Target, a HIRAN domain-containing protein from unclassified Candidatus Arthromitus: MHDIYTAIIQTGFNKSKRILNLGEEVILLKEPENNYDSEAISCVVPSVGKIGYVINNFRTLPIGCFSAGRIYDMFKVGIFAETKFIVNNISILKLNLESRNILNDIYKSSFSNLF

Starting design, a 71-residue minibinder: QSYNFLDLPLKTNKKLAKKVIKKLEKLAKRPGSKIKPSDIKQLKKDAKKAKSSNEAQDVIFRVMKFMLKDQ

Co-folded model of the target and the binder:
Amino acid sequence: MHDIYTAIIQTGFNKSKRILNLGEEVILLKEPENNYDSEAISCVVPSVGKIGYVINNFRTLPIGCFSAGRIYDMFKVGIFAETKFIVNNISILKLNLESRNILNDIYKSSFSNLF
Amino acid sequence: QSYNFLDLPLKTNKKLAKKVIKKLEKLAKRPGSKIKPSDIKQLKKDAKKAKSSNEAQDVIFRVMKFMLKDQ
Repeated sequence: MHDIYTAIIQTGFNKSKRILNLGEEVILLKEPENNYDSEAISCVVPSVGKIGYVINNFRTLPIGCFSAGRIYDMFKVGIFAETKFIVNNISILKLNLESRNILNDIYKSSFSNLF
Repeated sequence: QSYNFLDLPLKTNKKLAKKVIKKLEKLAKRPGSKIKPSDIKQLKKDAKKAKSSNEAQDVIFRVMKFMLKDQ
């Protein structure tokens, strides 16, 4: 199985960016109610919260990276990814494809009676 | 309703953390498991001490990491 790389861009929300470290794991979570992009995938750092989005714009996407639209169907609720390269507010992440179902499985088995 | 992992209240995320720790504890009792009792003890402590939804969420993600490694 080939490695899948994607890229996030941090959105400051009028605030400073979160500095990621090489090797740091983040979570990519689908945001289906995003009014600006139906393929939106947010980037979440545990204990911090949302820091940005997976790039879904061909003009800003780094060479060799998959856009949000291309990875959207590779996982269900969310997926873990590892930080591999950082340039300014863009971070290149390697998807942990073994984790593509774990968030969905936990969500279903732990919250099924709440919904 | 959409999936919104970040919008869950502290109480809800602490409840979820406790549930997923119980699942991990069951996995830890199986022969050949690499999950140590000390790992479970620390996760339980951190879930109890969590003072924000993000802190409880961190515990949940750490449990998921243990489950992935124990496959």

The site combines a target helix bearing Ile102, Leu103, Ile106, Tyr107, Ser109 and Ser110 with strands and loops bearing Glu25, Ile27, Leu29, Val44, Pro46 and Phe80. The binder meets it with its N-terminal loop, helix 1 and helix 3. Every structure and outcome here is computed, not measured in a laboratory. Substitutions are always in the binder, and each mutant is compared with the parent sequence, the best design up to that point.

## Mutant 1

Q: Binder Leu27 has no steady target contact, and Asp58 in helix 3 rests on the target's Pro46. What does L27R+D58E do?

A: Predicted affinity rises, and both substitutions are carried forward. Glu58 still meets Pro46, while Arg27 finds no steady partner. Binder Leu16 and Met64 now reach the target's Tyr107, and binder Asn54 leaves Ser47. These shifts do not single out either substitution.

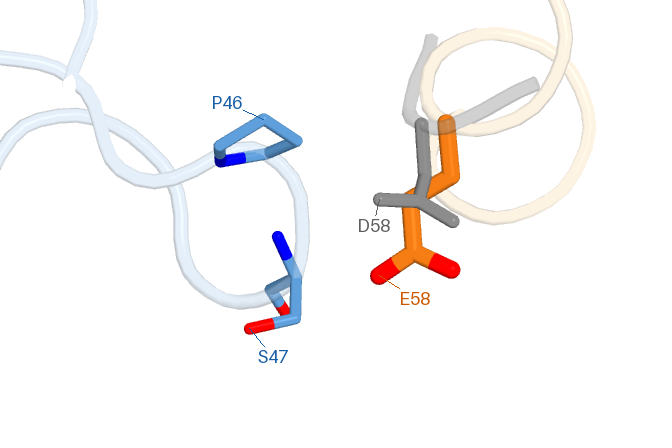
D58E beside target Pro46 and Ser47, with the old side chain gray, the new one orange and target residues blue. Throughout, dashed lines are the polar contacts of just the one model drawn; a bond that most other predictions lack is treated as absent in the text.

## Mutant 2

Q: Binder Phe5 lies against target Val77 and Tyr107, Lys19 against Ser110 and Asn113, and Met67 against Ile102 and Ile106, while Lys23 hydrogen-bonds to Ser109. How does F5I+K19V+K23P+M67L fare?

A: It is expected to be a much weaker binder, and cannot be placed reliably on the target. Proline may disrupt helix 1, though any of the four substitutions could contribute.

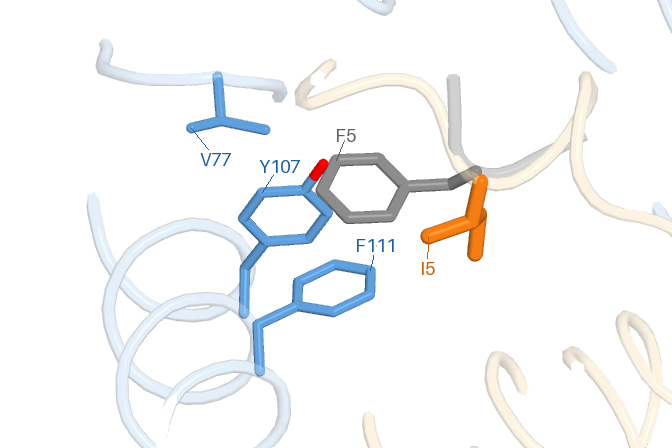
F5I with target Val77, Tyr107 and Phe111.

## Mutant 3

Q: In binder helix 3, Phe61 covers target Ile27 and Pro46, while Met64, Met67 and Leu68 share the patch around target Phe80, Ile102 and Ile106. What follows from F61R+M64W+M67Y+L68E?

A: Predicted affinity falls steeply, and the binding geometry becomes uncertain. Putting two charges and two bulky rings against a largely nonpolar surface probably spoils the fit.

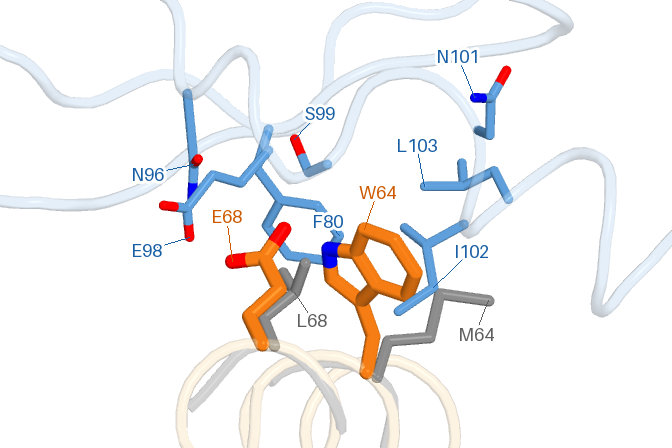
M64W+L68E laid onto the parent's pose, near target Phe80, Ser99, Ile102 and Leu103.

## Mutant 4

Q: Binder Asn54 grazes target Pro46 and Val48, and the terminal Gln71 grazes Glu98. What happens when N54S+Q71N shortens both?

A: The pair is predicted to diminish binding, and no dependable pose emerges. Such faint original contacts offer little explanation.

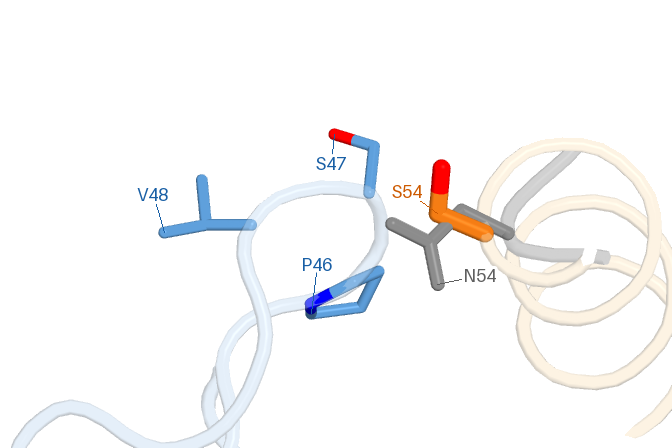
N54S near target Pro46, Ser47 and Val48.

## Mutant 5

Q: In binder helix 1, Thr12 brushes target Leu114, Asn13 has no steady partner, and Lys19 lies on Ser110 and Asn113. Gln57 in helix 3 brushes target Tyr107. What about T12Q+N13M+K19H+Q57L?

A: This mutant is predicted to boost binding greatly and becomes the parent sequence. His19 hydrogen-bonds to the target's Ser109, including its backbone, and rests against Ser110. Leu57 settles on target Pro46, while positions 12 and 13 remain peripheral. A polar ring beside serines and a nonpolar chain against proline are plausible contributors, though neither is tested alone.

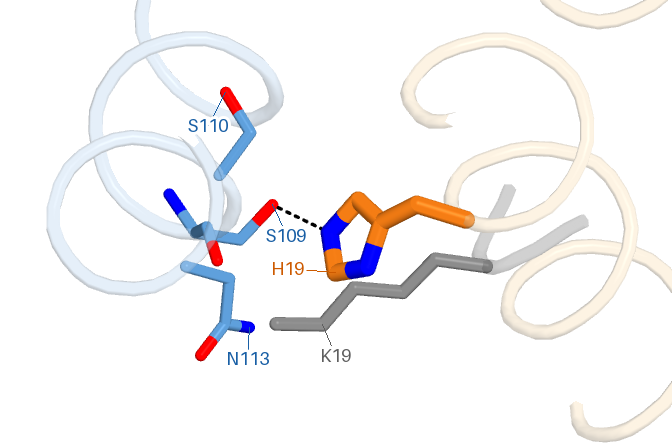
K19H with target Ser109, Ser110 and Asn113.

## Mutant 6

Q: Binder Ser2 skims target Glu33 and Tyr107, Leu8 has no steady contact, Leu57 sits on Pro46, and Phe61 spans Glu25, Ile27, Pro46 and Phe80. What is the effect of S2T+L8D+L57M+F61Y?

A: The set is predicted to destabilize the complex severely, leaving its arrangement in doubt. An added hydroxyl at position 61 may be hard to bury, but the four effects cannot be separated.

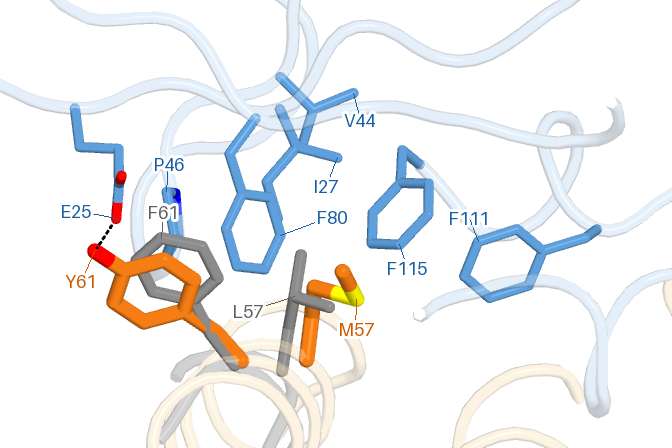
L57M+F61Y with target Glu25, Ile27, Val44, Pro46 and Phe80.

## Mutant 7

Q: Binder Leu68, near the end of helix 3, nestles against target Phe80, Ser99 and Ile102. What does L68H do by itself?

A: Predicted affinity falls sharply, with no trustworthy placement of the binder. This patch probably needs a nonpolar partner, a reading that also fits the glutamate in mutant 3.

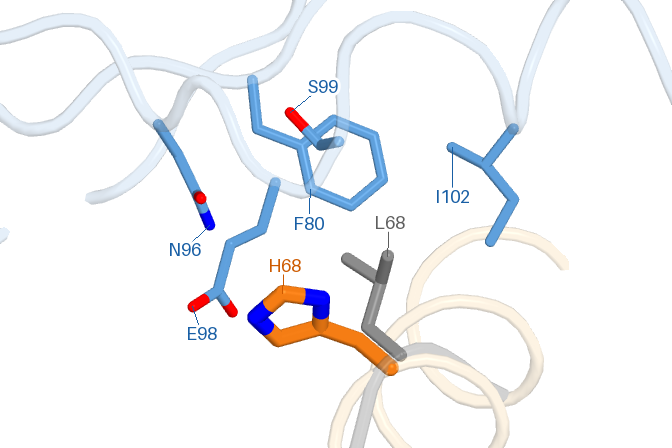
L68H laid onto the parent's pose, near target Phe80, Ser99 and Ile102.

## Mutant 8

Q: The binder's Gln71 only just reaches the target's Glu98. How does Q71E compare?

A: Predicted affinity is essentially unchanged, so the parent sequence stays. Glu71 has no steady contact, and a mobile chain end can presumably keep the like charges apart.

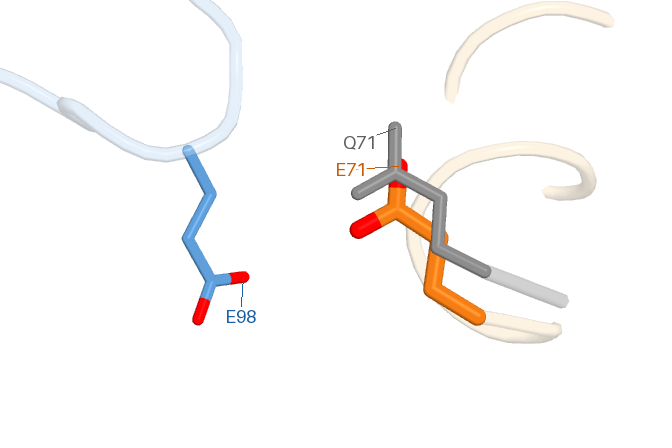
Q71E near target Glu98.

## Mutant 9

Q: In binder helix 1, Leu16 leans on target Leu114, and His19 hydrogen-bonds to Ser109 and touches Ser110. What comes of L16T+H19N?

A: The result is expected to be a weaker binder. Thr16 touches target Ile106 and hydrogen-bonds to Ser110, but Asn19 has no steady contact, and the binder's N-terminal loop trades several partners. Losing histidine's hold on Ser109 may outweigh the new bond.

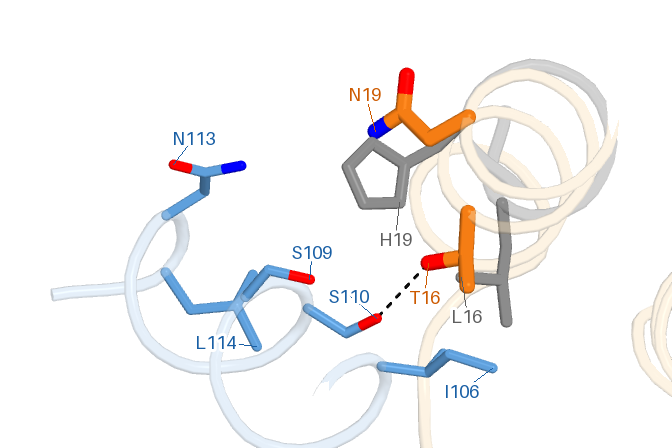
L16T+H19N with target Ile106, Ser109, Ser110 and Leu114.

## Mutant 10

Q: Binder Lys23, in helix 1, now makes only glancing contact with target Ser109. What does K23M change?

A: It is predicted to stabilize the complex and joins the parent sequence. Met23 lies against the target's Ile106, while binder His19 gains Leu114 and Glu58 gains Ser47. Methionine keeps much of lysine's reach without the charge, which probably suits the nonpolar isoleucine.

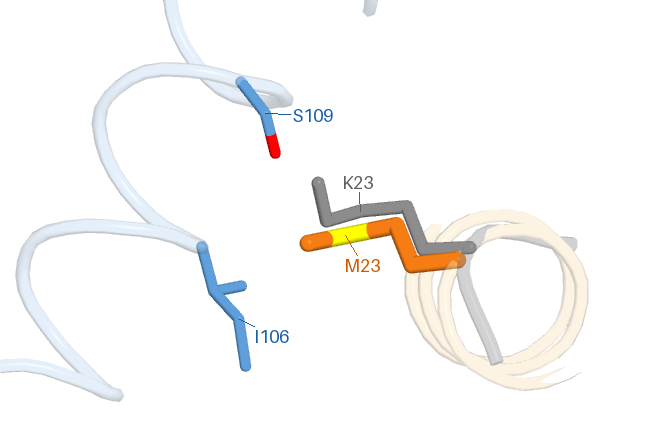
K23M with target Ile106 and Ser109.

## Mutant 11

Q: Binder Lys11, early in helix 1, has no steady target contact. What is the effect of K11P?

A: Predicted binding holds about level, and the substitution is not kept here. Pro11 also stays clear of the target. Proline is often tolerated in a helix's first turn, which may apply here.

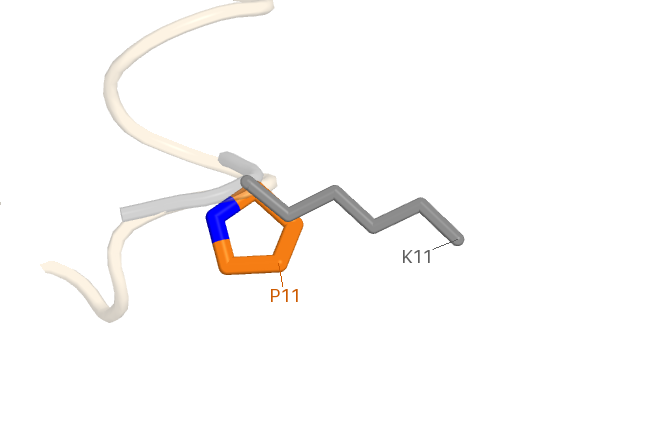
K11P, with no target residue close enough to draw.

## Mutant 12

Q: Binder Leu8 now touches target Phe115, whereas Asp7 beside it, Lys11 and Phe66 have no steady partners. How does D7L+L8G+K11P+F66T fare?

A: Predicted affinity rises, and all four enter the parent sequence. Leu7 reaches the target's Val44, and binder Asn54 gains a hydrogen bond to the Ser47 backbone. Gly8, Pro11 and Thr66 make no steady contacts. Since K11P alone is neutral, the gain may come from the loop's new nonpolar contact, though that is not isolated.

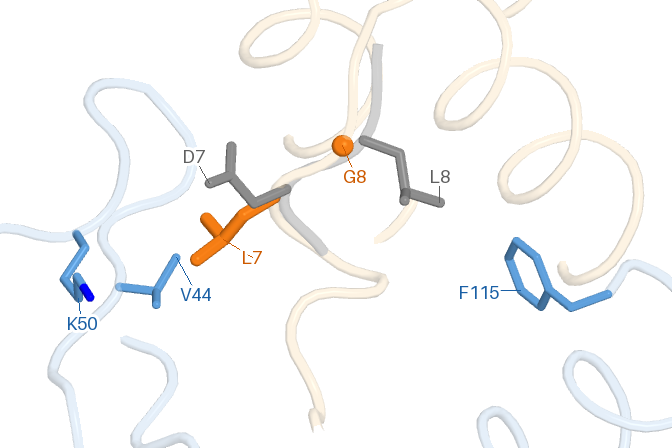
D7L+L8G with target Val44, Lys50 and Phe115.

## Mutant 13

Q: Binder Leu57 rests on the target's Pro46. What happens with the larger ring of L57Y?

A: It is predicted to diminish binding greatly. Tyr57 spreads across target Ile27, Val44, Val45 and Pro46, and binder Leu7 gains Gly49. The wider contact does not explain the loss, but the ring may crowd the site or bury its hydroxyl without a partner.

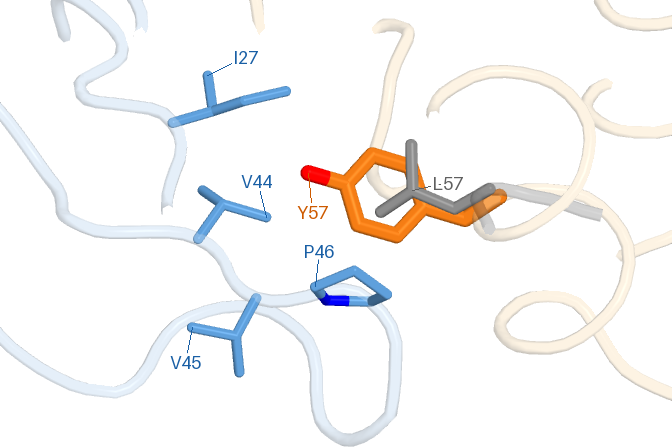
L57Y with target Ile27, Val44, Val45 and Pro46.

## Mutant 14

Q: Binder Gln1 skims target Pro32 and Glu33, and Phe5 meets Val77 and Tyr107. Binder His19 hydrogen-bonds to target Ser109, and Asn54 to the backbone of Ser47 and Val48. What does Q1M+F5W+H19N+N54Y do?

A: A far weaker binder is expected. Met1 finds target Tyr107 and Trp5 adds Leu103 and Ile106, but binder Tyr3 loses Leu29 and Tyr107. Asn19 bonds to Ser110 instead of Ser109, and Tyr54 keeps only the Val48 hydrogen bond. The displaced Tyr3 and altered bonds could each be costly.

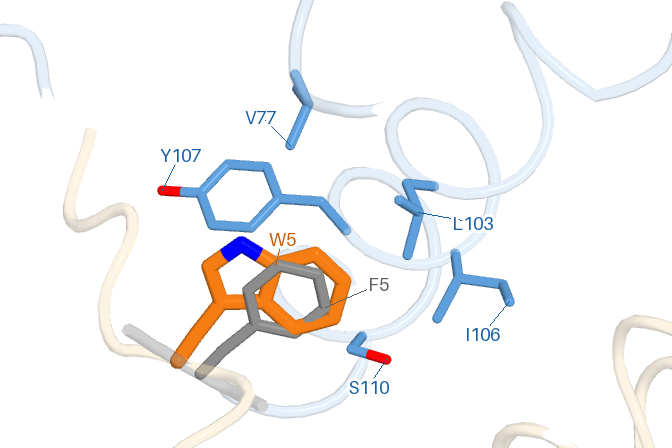
F5W with target Val77, Leu103, Ile106 and Tyr107.

## Mutant 15

Q: Binder Gln1 lies loosely by target Pro32 and Glu33, and Leu57 sits on Pro46. What about Q1M+L57F?

A: Predicted affinity falls. Met1 reaches target Tyr107, Phe111 and Phe115, and Phe57 covers the same residues as Tyr57 did. Binder Phe5 loses Val77, and Glu58 loses Ser47. Both rings tried at position 57 accompany a loss, suggesting that bulk is a problem, although Met1 complicates the comparison.

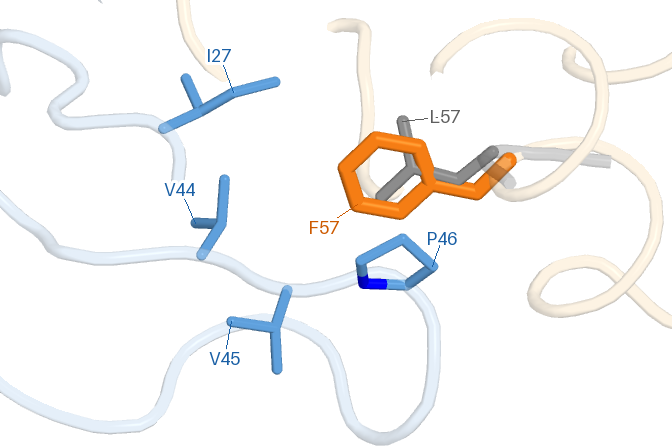
L57F with target Ile27, Val44, Val45 and Pro46.

## Mutant 16

Q: Binder Phe5 contacts target Val77 and Tyr107, while Met67 contacts Ile102. What follows from F5Y+M67F?

A: The pair is predicted to destabilize the complex substantially. Tyr5 hydrogen-bonds to the target's Tyr107 backbone and touches Phe115, but leaves Val77. Phe67 still meets Ile102. Either a shifted ring at position 5 or a stiffer side chain at 67 could be responsible.

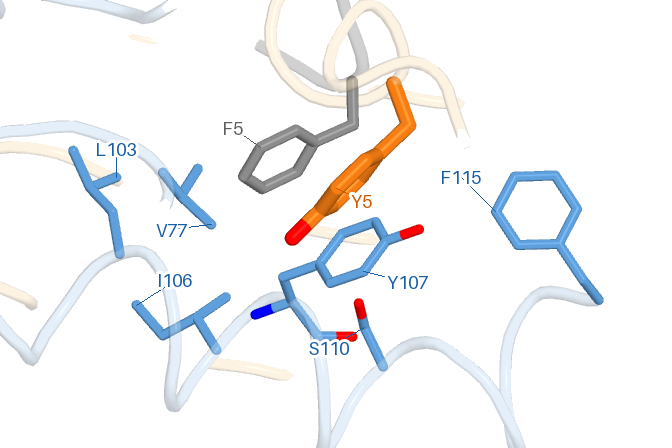
F5Y with target Val77, Tyr107 and Phe115.

## Mutant 17

Q: Binder Phe61 spans target Glu25, Ile27, Pro46 and Phe80. How does F61L, which stays nonpolar, compare?

A: Predicted affinity falls a long way. Leu61 retains all those partners but Glu25, and binder Glu58 loses Ser47. The broad, flat phenyl ring probably fills this space best, consistent with the losses in the mutants carrying arginine or tyrosine here.

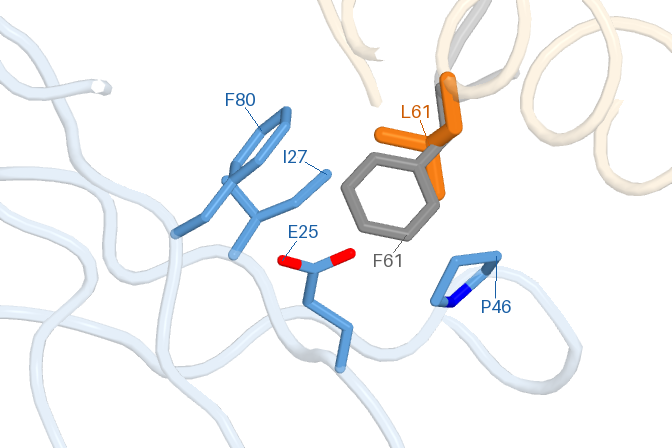
F61L with target Glu25, Ile27, Pro46 and Phe80.

## Mutant 18

Q: Binder Tyr3 touches target Leu29, Lys30, Pro32, Val77 and Tyr107, and Leu6 touches Ile27 and Leu29. Binder Leu16 grazes target Ile106, Ser110 and Leu114, and Met23 meets Ile106. What does Y3Q+L6I+L16K+M23F do?

A: It is expected to be a much weaker binder, and it sits differently on the target. Gln3 and Ile6 make no steady contacts, and binder Phe5 and Leu7 lose their partners too. Lys16 meets target Leu114, Phe23 covers Asp105, Ile106 and Ser109, and binder Arg27 forms a salt bridge with Asp105. These gains apparently cannot offset the loop's lost grip.

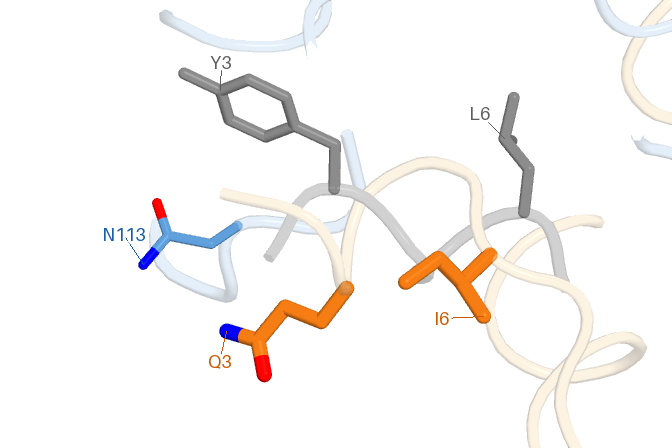
Y3Q+L6I near target Asn113, with the old binder laid onto the new pose.

## The best design

Mutant 12 is the best overall. It is expected to be a much stronger binder than the starting design, and its interface is modelled with confidence.

Its sequence: QSYNFLLGPLPQMKKLAKHVIKMLEKRAKRPGSKIKPSDIKQLKKDAKKAKSSNEALEVIFRVMKTMLKDQ

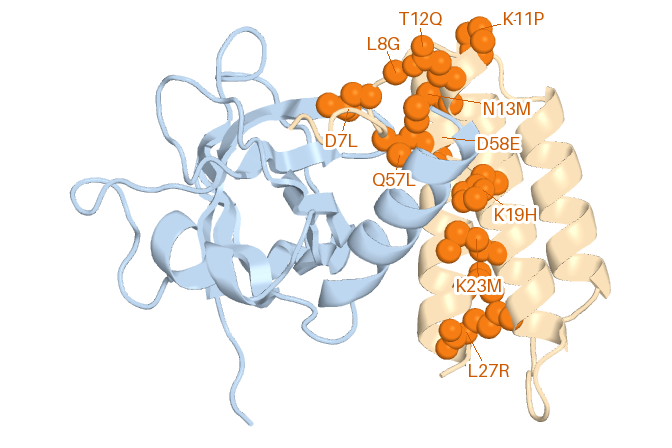
The final complex, with the target pale blue, the binder pale orange and side chains that differ from the start as orange spheres.

## What this target wants

The predictions favor a nonpolar face on binder helix 3. Single substitutions support phenylalanine at 61 against target Ile27, Pro46 and Phe80, leucine at 68 against Phe80 and Ile102, and leucine over tyrosine at 57 beside Pro46. Binder Met64 and Met67 complete this face along the target helix.

In binder helix 1, they favor methionine over lysine at 23, joining Val20 on target Ile106. Evidence from combined substitutions also supports binder His19 bonding to Ser109, Asn54 bonding to the Ser47 and Val48 backbone, and a loop in which Tyr3, Phe5, Leu6 and Leu7 cover target Leu29, Val44, Val77 and Tyr107.

Binder positions 11 and 71 tolerate the changes tried singly. The predictions argue against polar residues at 68, aromatic rings at 57, replacing Phe61, and stripping the loop of its large side chains. Touching more of the target does not by itself raise predicted affinity.